# Shaping a minibinder for a CdiA nuclease domain protein

The target is a *Tsukamurella* protein containing a tRNA nuclease CdiA C-terminal domain, and the sequence here may cover just one domain. Its largely helical binding site mixes hydrophobic and charged side chains.

Target sequence: MFHVHALQELRRRLLISGRVDERVGKPLDRRERTVVDTLVAEGRNVTVLARARTGDSTPDIAVDGRAAEIKSSTRGNARAFAFRVGEVWDRQGTGLVFVNADESAIDHADLVGAMQALVAHGDAAYIRVIGRRADIELGRWP

Starting minibinder, 79 residues: MRASLKEIIDRKDALRREHADDKFVGYIIILDLFRLFRKRGVPAPEVPDDDDDELDELFSDEGFANLIDRLREFAERNE

Structure prediction before any mutation:
Amino acid sequence: MFHVHALQELRRRLLISGRVDERVGKPLDRRERTVVDTLVAEGRNVTVLARARTGDSTPDIAVDGRAAEIKSSTRGNARAFAFRVGEVWDRQGTGLVFVNADESAIDHADLVGAMQALVAHGDAAYIRVIGRRADIELGRWP
Amino acid sequence: MRASLKEIIDRKDALRREHADDKFVGYIIILDLFRLFRKRGVPAPEVPDDDDDELDELFSDEGFANLIDRLREFAERNE
Repeated sequence: MFHVHALQELRRRLLISGRVDERVGKPLDRRERTVVDTLVAEGRNVTVLARARTGDSTPDIAVDGRAAEIKSSTRGNARAFAFRVGEVWDRQGTGLVFVNADESAIDHADLVGAMQALVAHGDAAYIRVIGRRADIELGRWP
Repeated sequence: MRASLKEIIDRKDALRREHADDKFVGYIIILDLFRLFRKRGVPAPEVPDDDDDELDELFSDEGFANLIDRLREFAERNE
């Protein structure tokens, strides 16, 4: 029994990439660009958002009109990273997070376990872990 | 009369120690405590936003224990 073919076929039928709007947004760094390029290649429309002038934390992007954050870490401390990700909801009012797992020194199982705990606890509504070795969706995209 | 921040910190720290084998319960407790400080309008310790070295040190084994103590100190001074 195999469901992967239907999903792969849908992606192929949607060879129409999405769009990215960067006209007013902050410059993306390399790890942020990887996330945006992945989403656009999947047919999503991404807007890169401007930084808040008041010093409040603001979401990095809008994906199909929904605010979301991009997080990555080159360090190995899963607890510190999970705190940073969980803090996003409290400071920005969005629980939609894309994690770039490339270049991370965090043990993969610890990273996934930490993100699962955040979603289970209600600290995020949706987390997608994207990388060369991982593409895992946790929670529900609204 | 609602429980003081110090009482809640002590209860949550005890809960953390009871679940010491769970590597993720600690950060959830810390998130809950920062939320509670914010809800009550009480100043909390600063947490580095983008300095990975400082944040990593804060969430090291020693730094994590110290963070609970720092939260307790802030509660005593400001509540």

All structures and binding effects described here are computed, and none is an experimental finding. Each design modifies the baseline, the best sequence so far. The first baseline is the starting binder, which cannot be placed reliably on the target.

## Helix 2 and the binder's loops

Problem: What does R35W+F59V do in helix 2 and a loop?

Solution: It scores below the baseline and is dropped. Neither sequence has a dependable pose, so contacts cannot explain the difference.

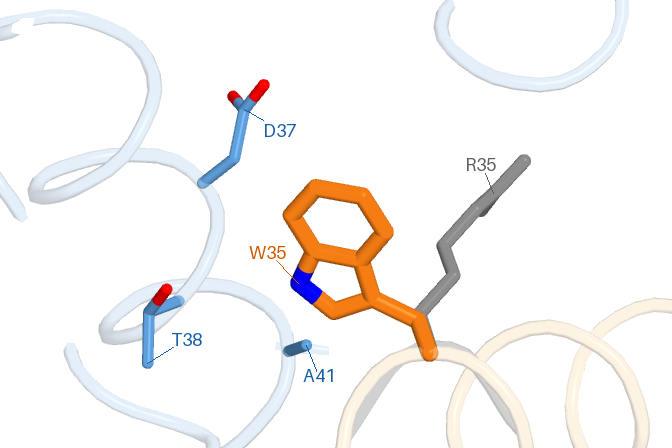
R35W near target D37, T38 and A41, with the old binder overlaid on the new pose (old side chain gray, new orange, target blue). Each close-up shows one of several predicted models, with close polar atoms joined by dashes; only those that persist from model to model count as bonds in the text.

Problem: How does the loop substitution D52S fare?

Solution: It is predicted to improve binding and becomes the baseline. The binder now takes a defined position, though S52 only grazes target R75. Removing a charge from a run of aspartates may matter more than that contact.

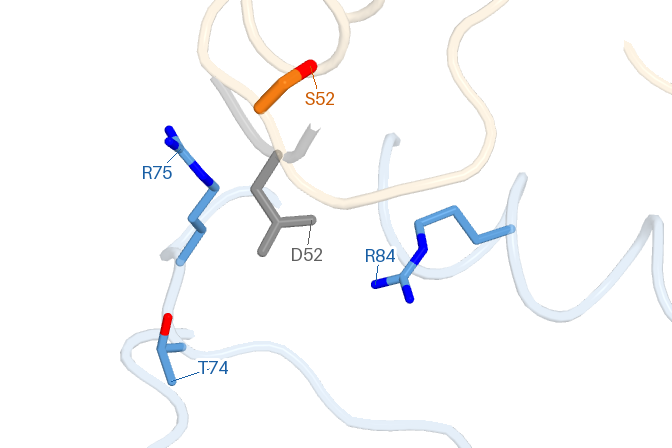
D52S beside target T74, R75 and R84.

Problem: What happens with F59H in the loop before helix 4?

Solution: The design scores far below the baseline. Binder F59 rests against target R79, A80 and F83, with a backbone hydrogen bond to R79. The more polar histidine probably suits this patch poorly, and no reliable pose remains.

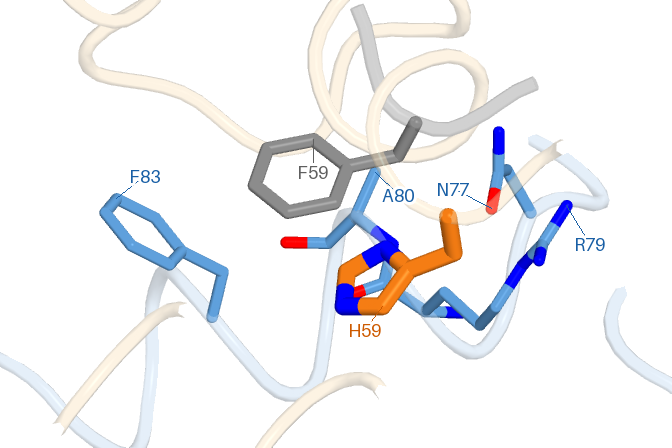
F59H overlaid on the baseline pose, near target R79, A80 and F83.

Problem: What about two loop tryptophans, V47W+D51W?

Solution: The pair is predicted to be very damaging. Binder V47 touches target F83, while binder D51 hydrogen-bonds to target S73, lies against R75 and forms a salt bridge with R84. The variant cannot be placed confidently, and either substitution could be responsible.

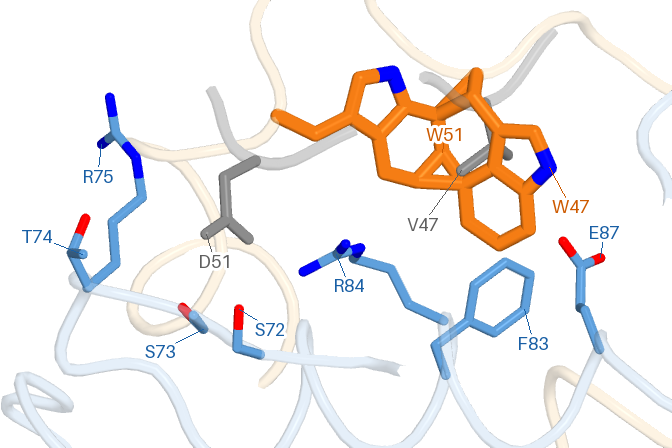
V47W+D51W overlaid on the baseline pose, near target S73, R75, F83 and R84.

Problem: How does L31F affect helix 2?

Solution: The modelled interaction gets weaker. Leucine meets target F83, G86 and E87, whereas phenylalanine meets A82, F83 and L118. Although binder I28 gains contact with target A117, the rigid ring may seat the helix less comfortably.

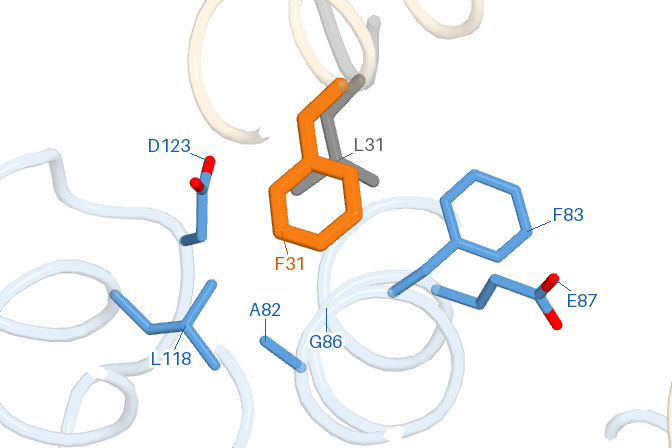
L31F among target A82, F83, G86, E87 and L118.

Problem: What follows from the loop substitution F59N?

Solution: This design is predicted to bind far more weakly, and its placement becomes uncertain. Small, polar asparagine presumably cannot cover target R79, A80 and F83 as the phenyl ring does.

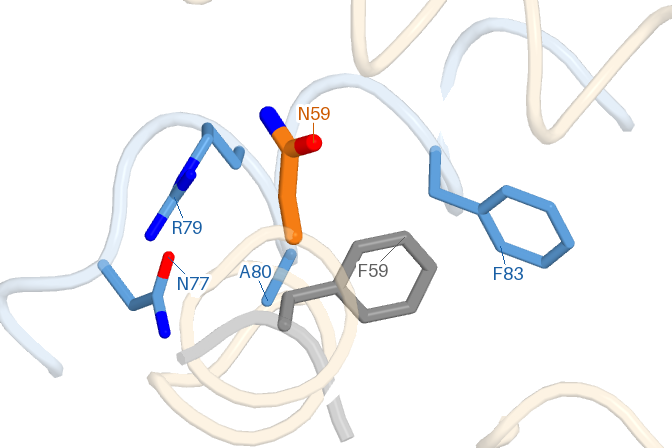
F59N overlaid on the baseline pose, near target R79, A80 and F83.

Problem: How does the acidic loop respond to S52W?

Solution: The substitution is predicted to impair binding severely. Serine only brushes target R75, but with tryptophan there is no convincing pose. The bulky ring may disturb the loop's shape.

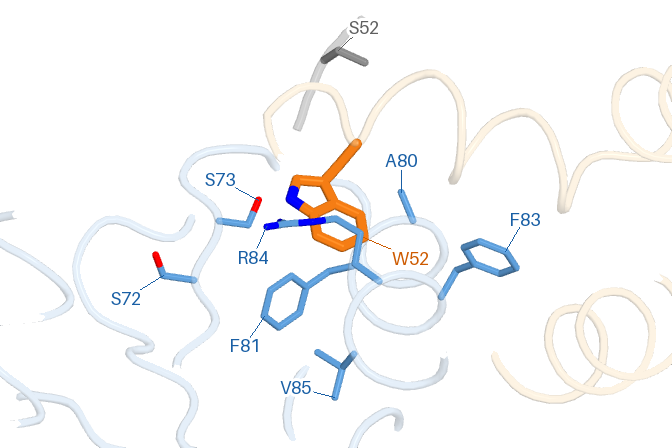
S52W overlaid on the baseline pose, near target S73, A80, F83 and R84.

Problem: What does D51T do next door?

Solution: It scores far below the baseline, leaving no trustworthy pose. Threonine can hydrogen-bond but lacks the charge to pair with target R84. This suggests that aspartate's links to target S73 and R84 anchor the loop.

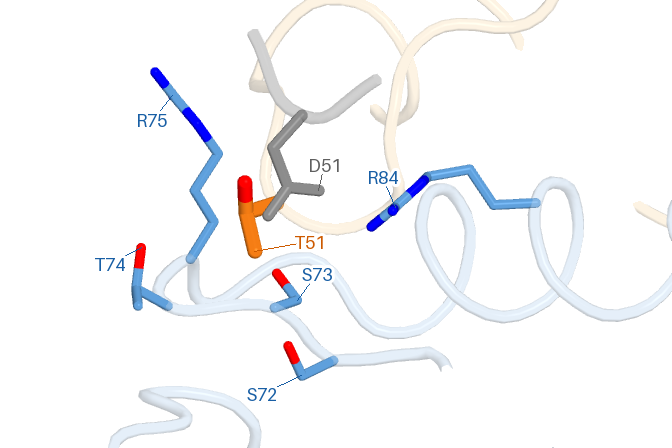
D51T overlaid on the baseline pose, near target S73, R75 and R84.

## Around target R75, R79 and F83

Problem: What comes of L31V+F64E, in helices 2 and 4?

Solution: The pair is predicted to be advantageous and joins D52S in the baseline. Binder E64 forms a salt bridge with target R79, where phenylalanine only packed. Binder V31 trades leucine's packing for light contact with target A82, F83, L118 and D123.

Binder Y27 loses its hydrogen bond to the target A114 backbone, while binder I30 and D51 stop packing against target F83 and S73, respectively. Neither substitution can be credited alone.

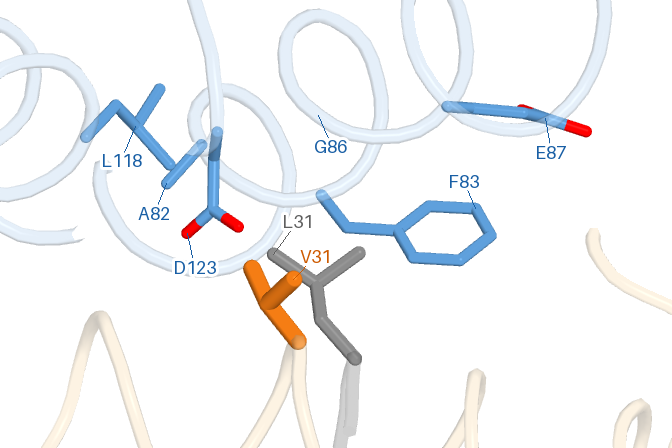
L31V among target A82, F83, L118 and D123.

Problem: Does R11A in helix 1 make a difference?

Solution: It is predicted to be tolerated, with no clear gain, so the baseline stands. Neither side chain touches the target consistently, though binder R38 picks up a salt bridge with target E87.

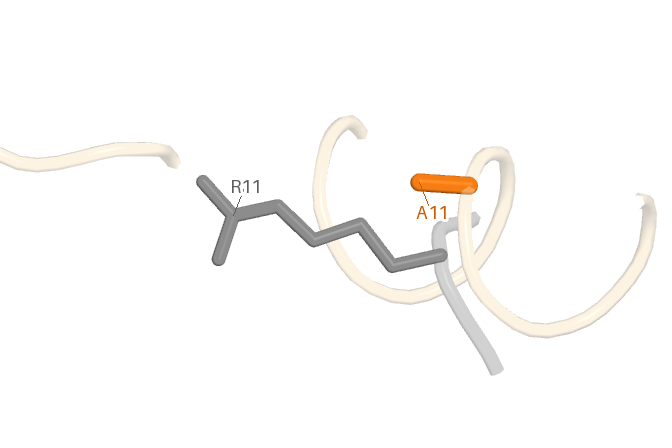
R11A, with no target residue close enough to draw.

Problem: What does S52Y do in the acidic loop?

Solution: The design is predicted to bind more weakly. Tyrosine lies against target R75 more fully than serine does, but binder D51 loses its packing there and binder D56 its salt bridge. The ring seems to displace more useful partners.

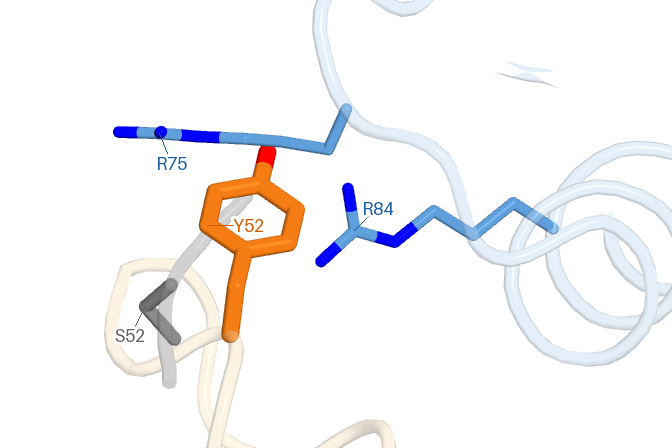
S52Y beside target R75 and R84.

Problem: How does R16W in helix 1 compare?

Solution: It scores about level with the baseline and is not kept. Binder R16 sits near the likewise positive target R79, while tryptophan makes no lasting contact. Any repulsion it relieves appears minor.

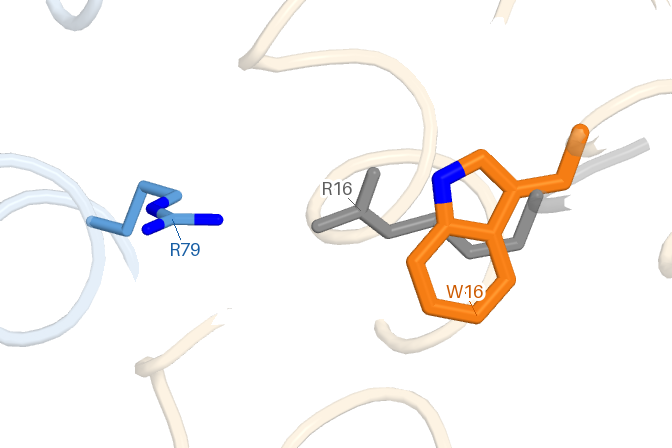
R16W near target R79.

Problem: What if F59R puts a charge in the loop?

Solution: The modelled interaction gets much weaker, and the pose is no longer dependable. Arginine removes the ring that covers target R79, A80 and F83, and would probably repel R79 as well.

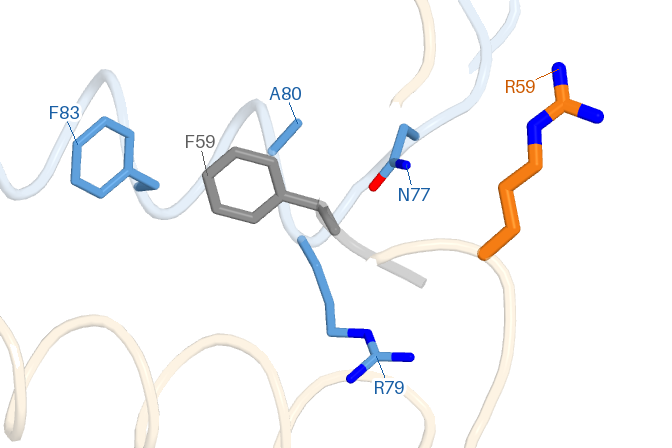
F59R overlaid on the baseline pose, near target R79, A80 and F83.

Problem: What is the effect of V47L in the loop after helix 2?

Solution: It is predicted to impair binding. Both side chains touch target F83. Binder V31 and D50 gain packing against target F83 and R84, respectively, and binder S52 gains a backbone hydrogen bond to target R75. These additions do not explain the decline.

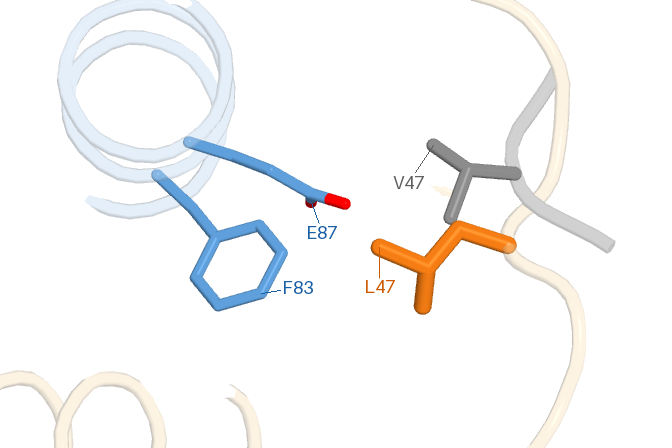
V47L beside target F83 and E87.

## Along helix 2 and its preceding loop

Problem: How does Y27V change the fit of helix 2?

Solution: The design is predicted to bind far more tightly and becomes the baseline. Tyrosine reaches target A78, R79, G113 and A114, whereas valine sits against R79, A82 and F83. Binder I30 and V31 now pack against target F83, and V31 also against target G86. The compact side chain plausibly lets the whole helix settle closer.

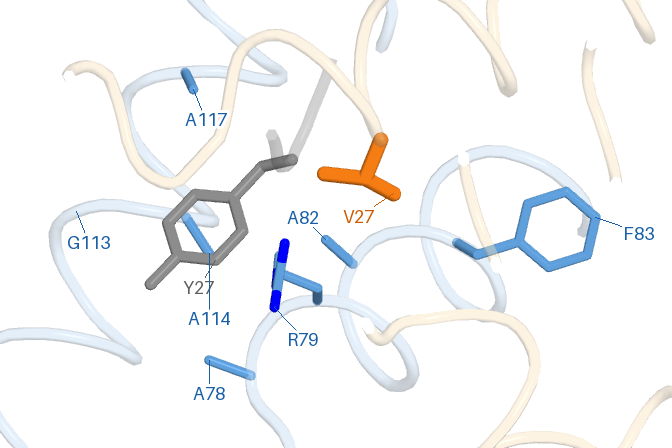
Y27V among target A78, R79, A82, F83 and A114.

Problem: What does R35K do farther along the helix?

Solution: Predicted binding is essentially unchanged, and R35 stays. Both side chains lie against target D90, but lysine moves the salt bridge from there to target D123, apparently an even trade.

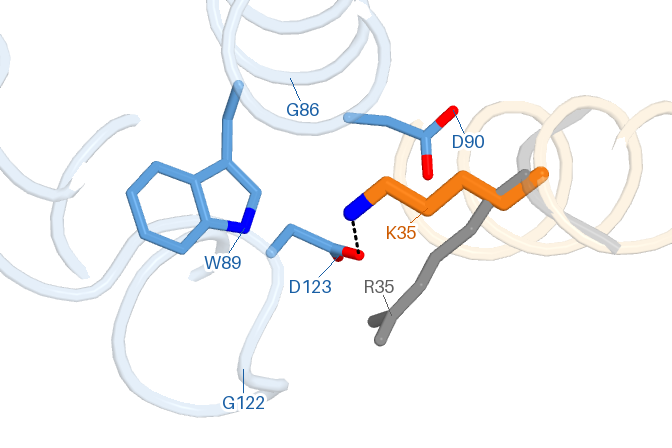
R35K near target W89, D90 and D123.

Problem: What about reversing a loop charge with K23E?

Solution: It scores about the same, so the baseline keeps K23. A salt bridge with target D110 gives way to neighboring negative charges. The contacts do not explain why this costs so little, though water may screen the pair.

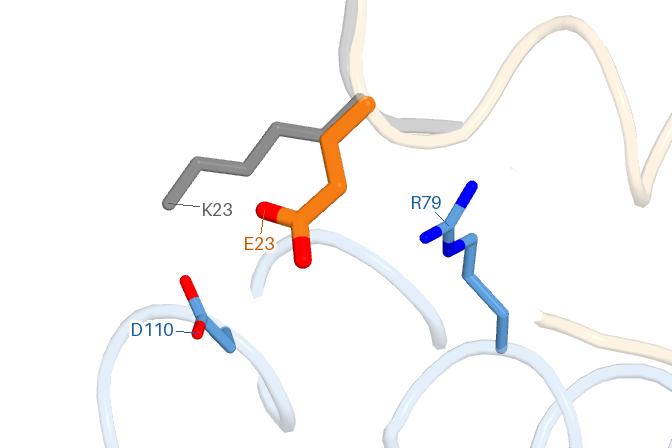
K23E near target R79 and D110.

Problem: How does V31F fare with valine now at binder position 27?

Solution: It is predicted to be highly damaging. Phenylalanine keeps valine's contacts with target F83, G86 and D123 and adds E87. Binder R11, K23 and F24 gain contacts with target H121, D110 and A78, respectively, and binder D32 no longer sits near the like-charged target D123.

Binder E64, however, loses its packing against target R79. Contacts alone hardly account for so large a drop, but as with L31F, the ring may be too bulky for the helix to sit well.

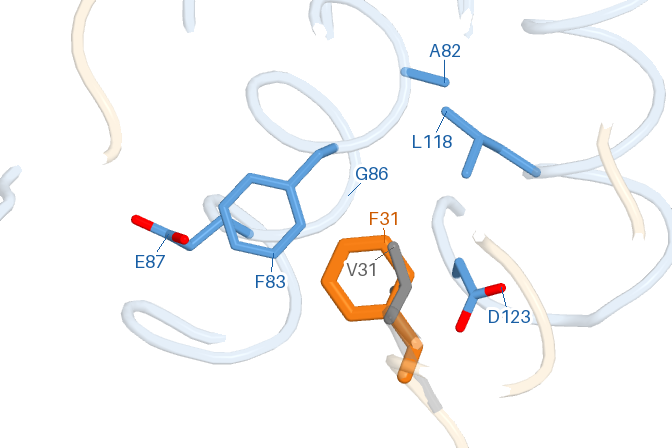
V31F among target F83, G86, E87 and D123.

## The interface as a whole

The best design is D52S+L31V+F64E+Y27V. It scores far above the start and has a confidently predicted interface.

Final sequence: MRASLKEIIDRKDALRREHADDKFVGVIIIVDLFRLFRKRGVPAPEVPDDDSDELDELFSDEGEANLIDRLREFAERNE

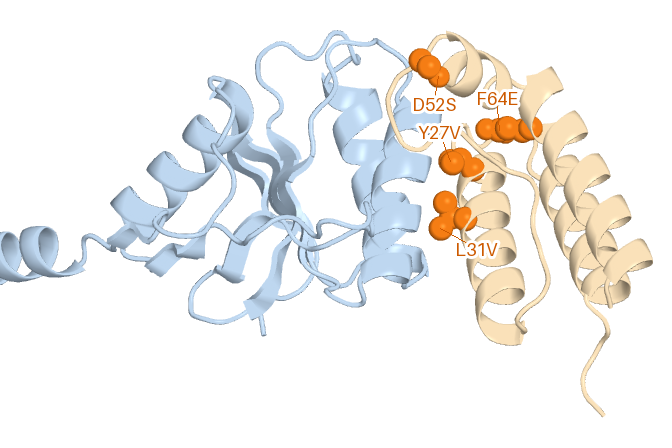
The final complex, with the target pale blue, the binder pale orange and side chains that differ from the start as orange spheres.

The predictions favor a hydrophobic center around target F83, formed by binder V27, I30, V31, F34, V47 and F59. Beside it, binder F24 and I28 cover the target helix bearing A114 and L118. Compact valine is preferred to tyrosine at binder position 27, phenylalanine at 31 and leucine at 47. Position 59 favors phenylalanine over every polar or charged replacement tried.

Around that center, the favored design matches the target's charges. Binder D50 and D51 pair with target R84, binder D53 and D56 with target R75, and binder D61 and E64 with target R79. Binder R35 and R38 face the acidic patch at target E87 and D90. Aspartate at binder position 51 looks especially important, with small, neutral serine beside it at 52.

Binder positions 11, 16 and 23 tolerate the substitutions tried, and 35 accepts lysine. The predictions argue against aromatic bulk at 27, 31 and 52, and against giving up D51 or F59.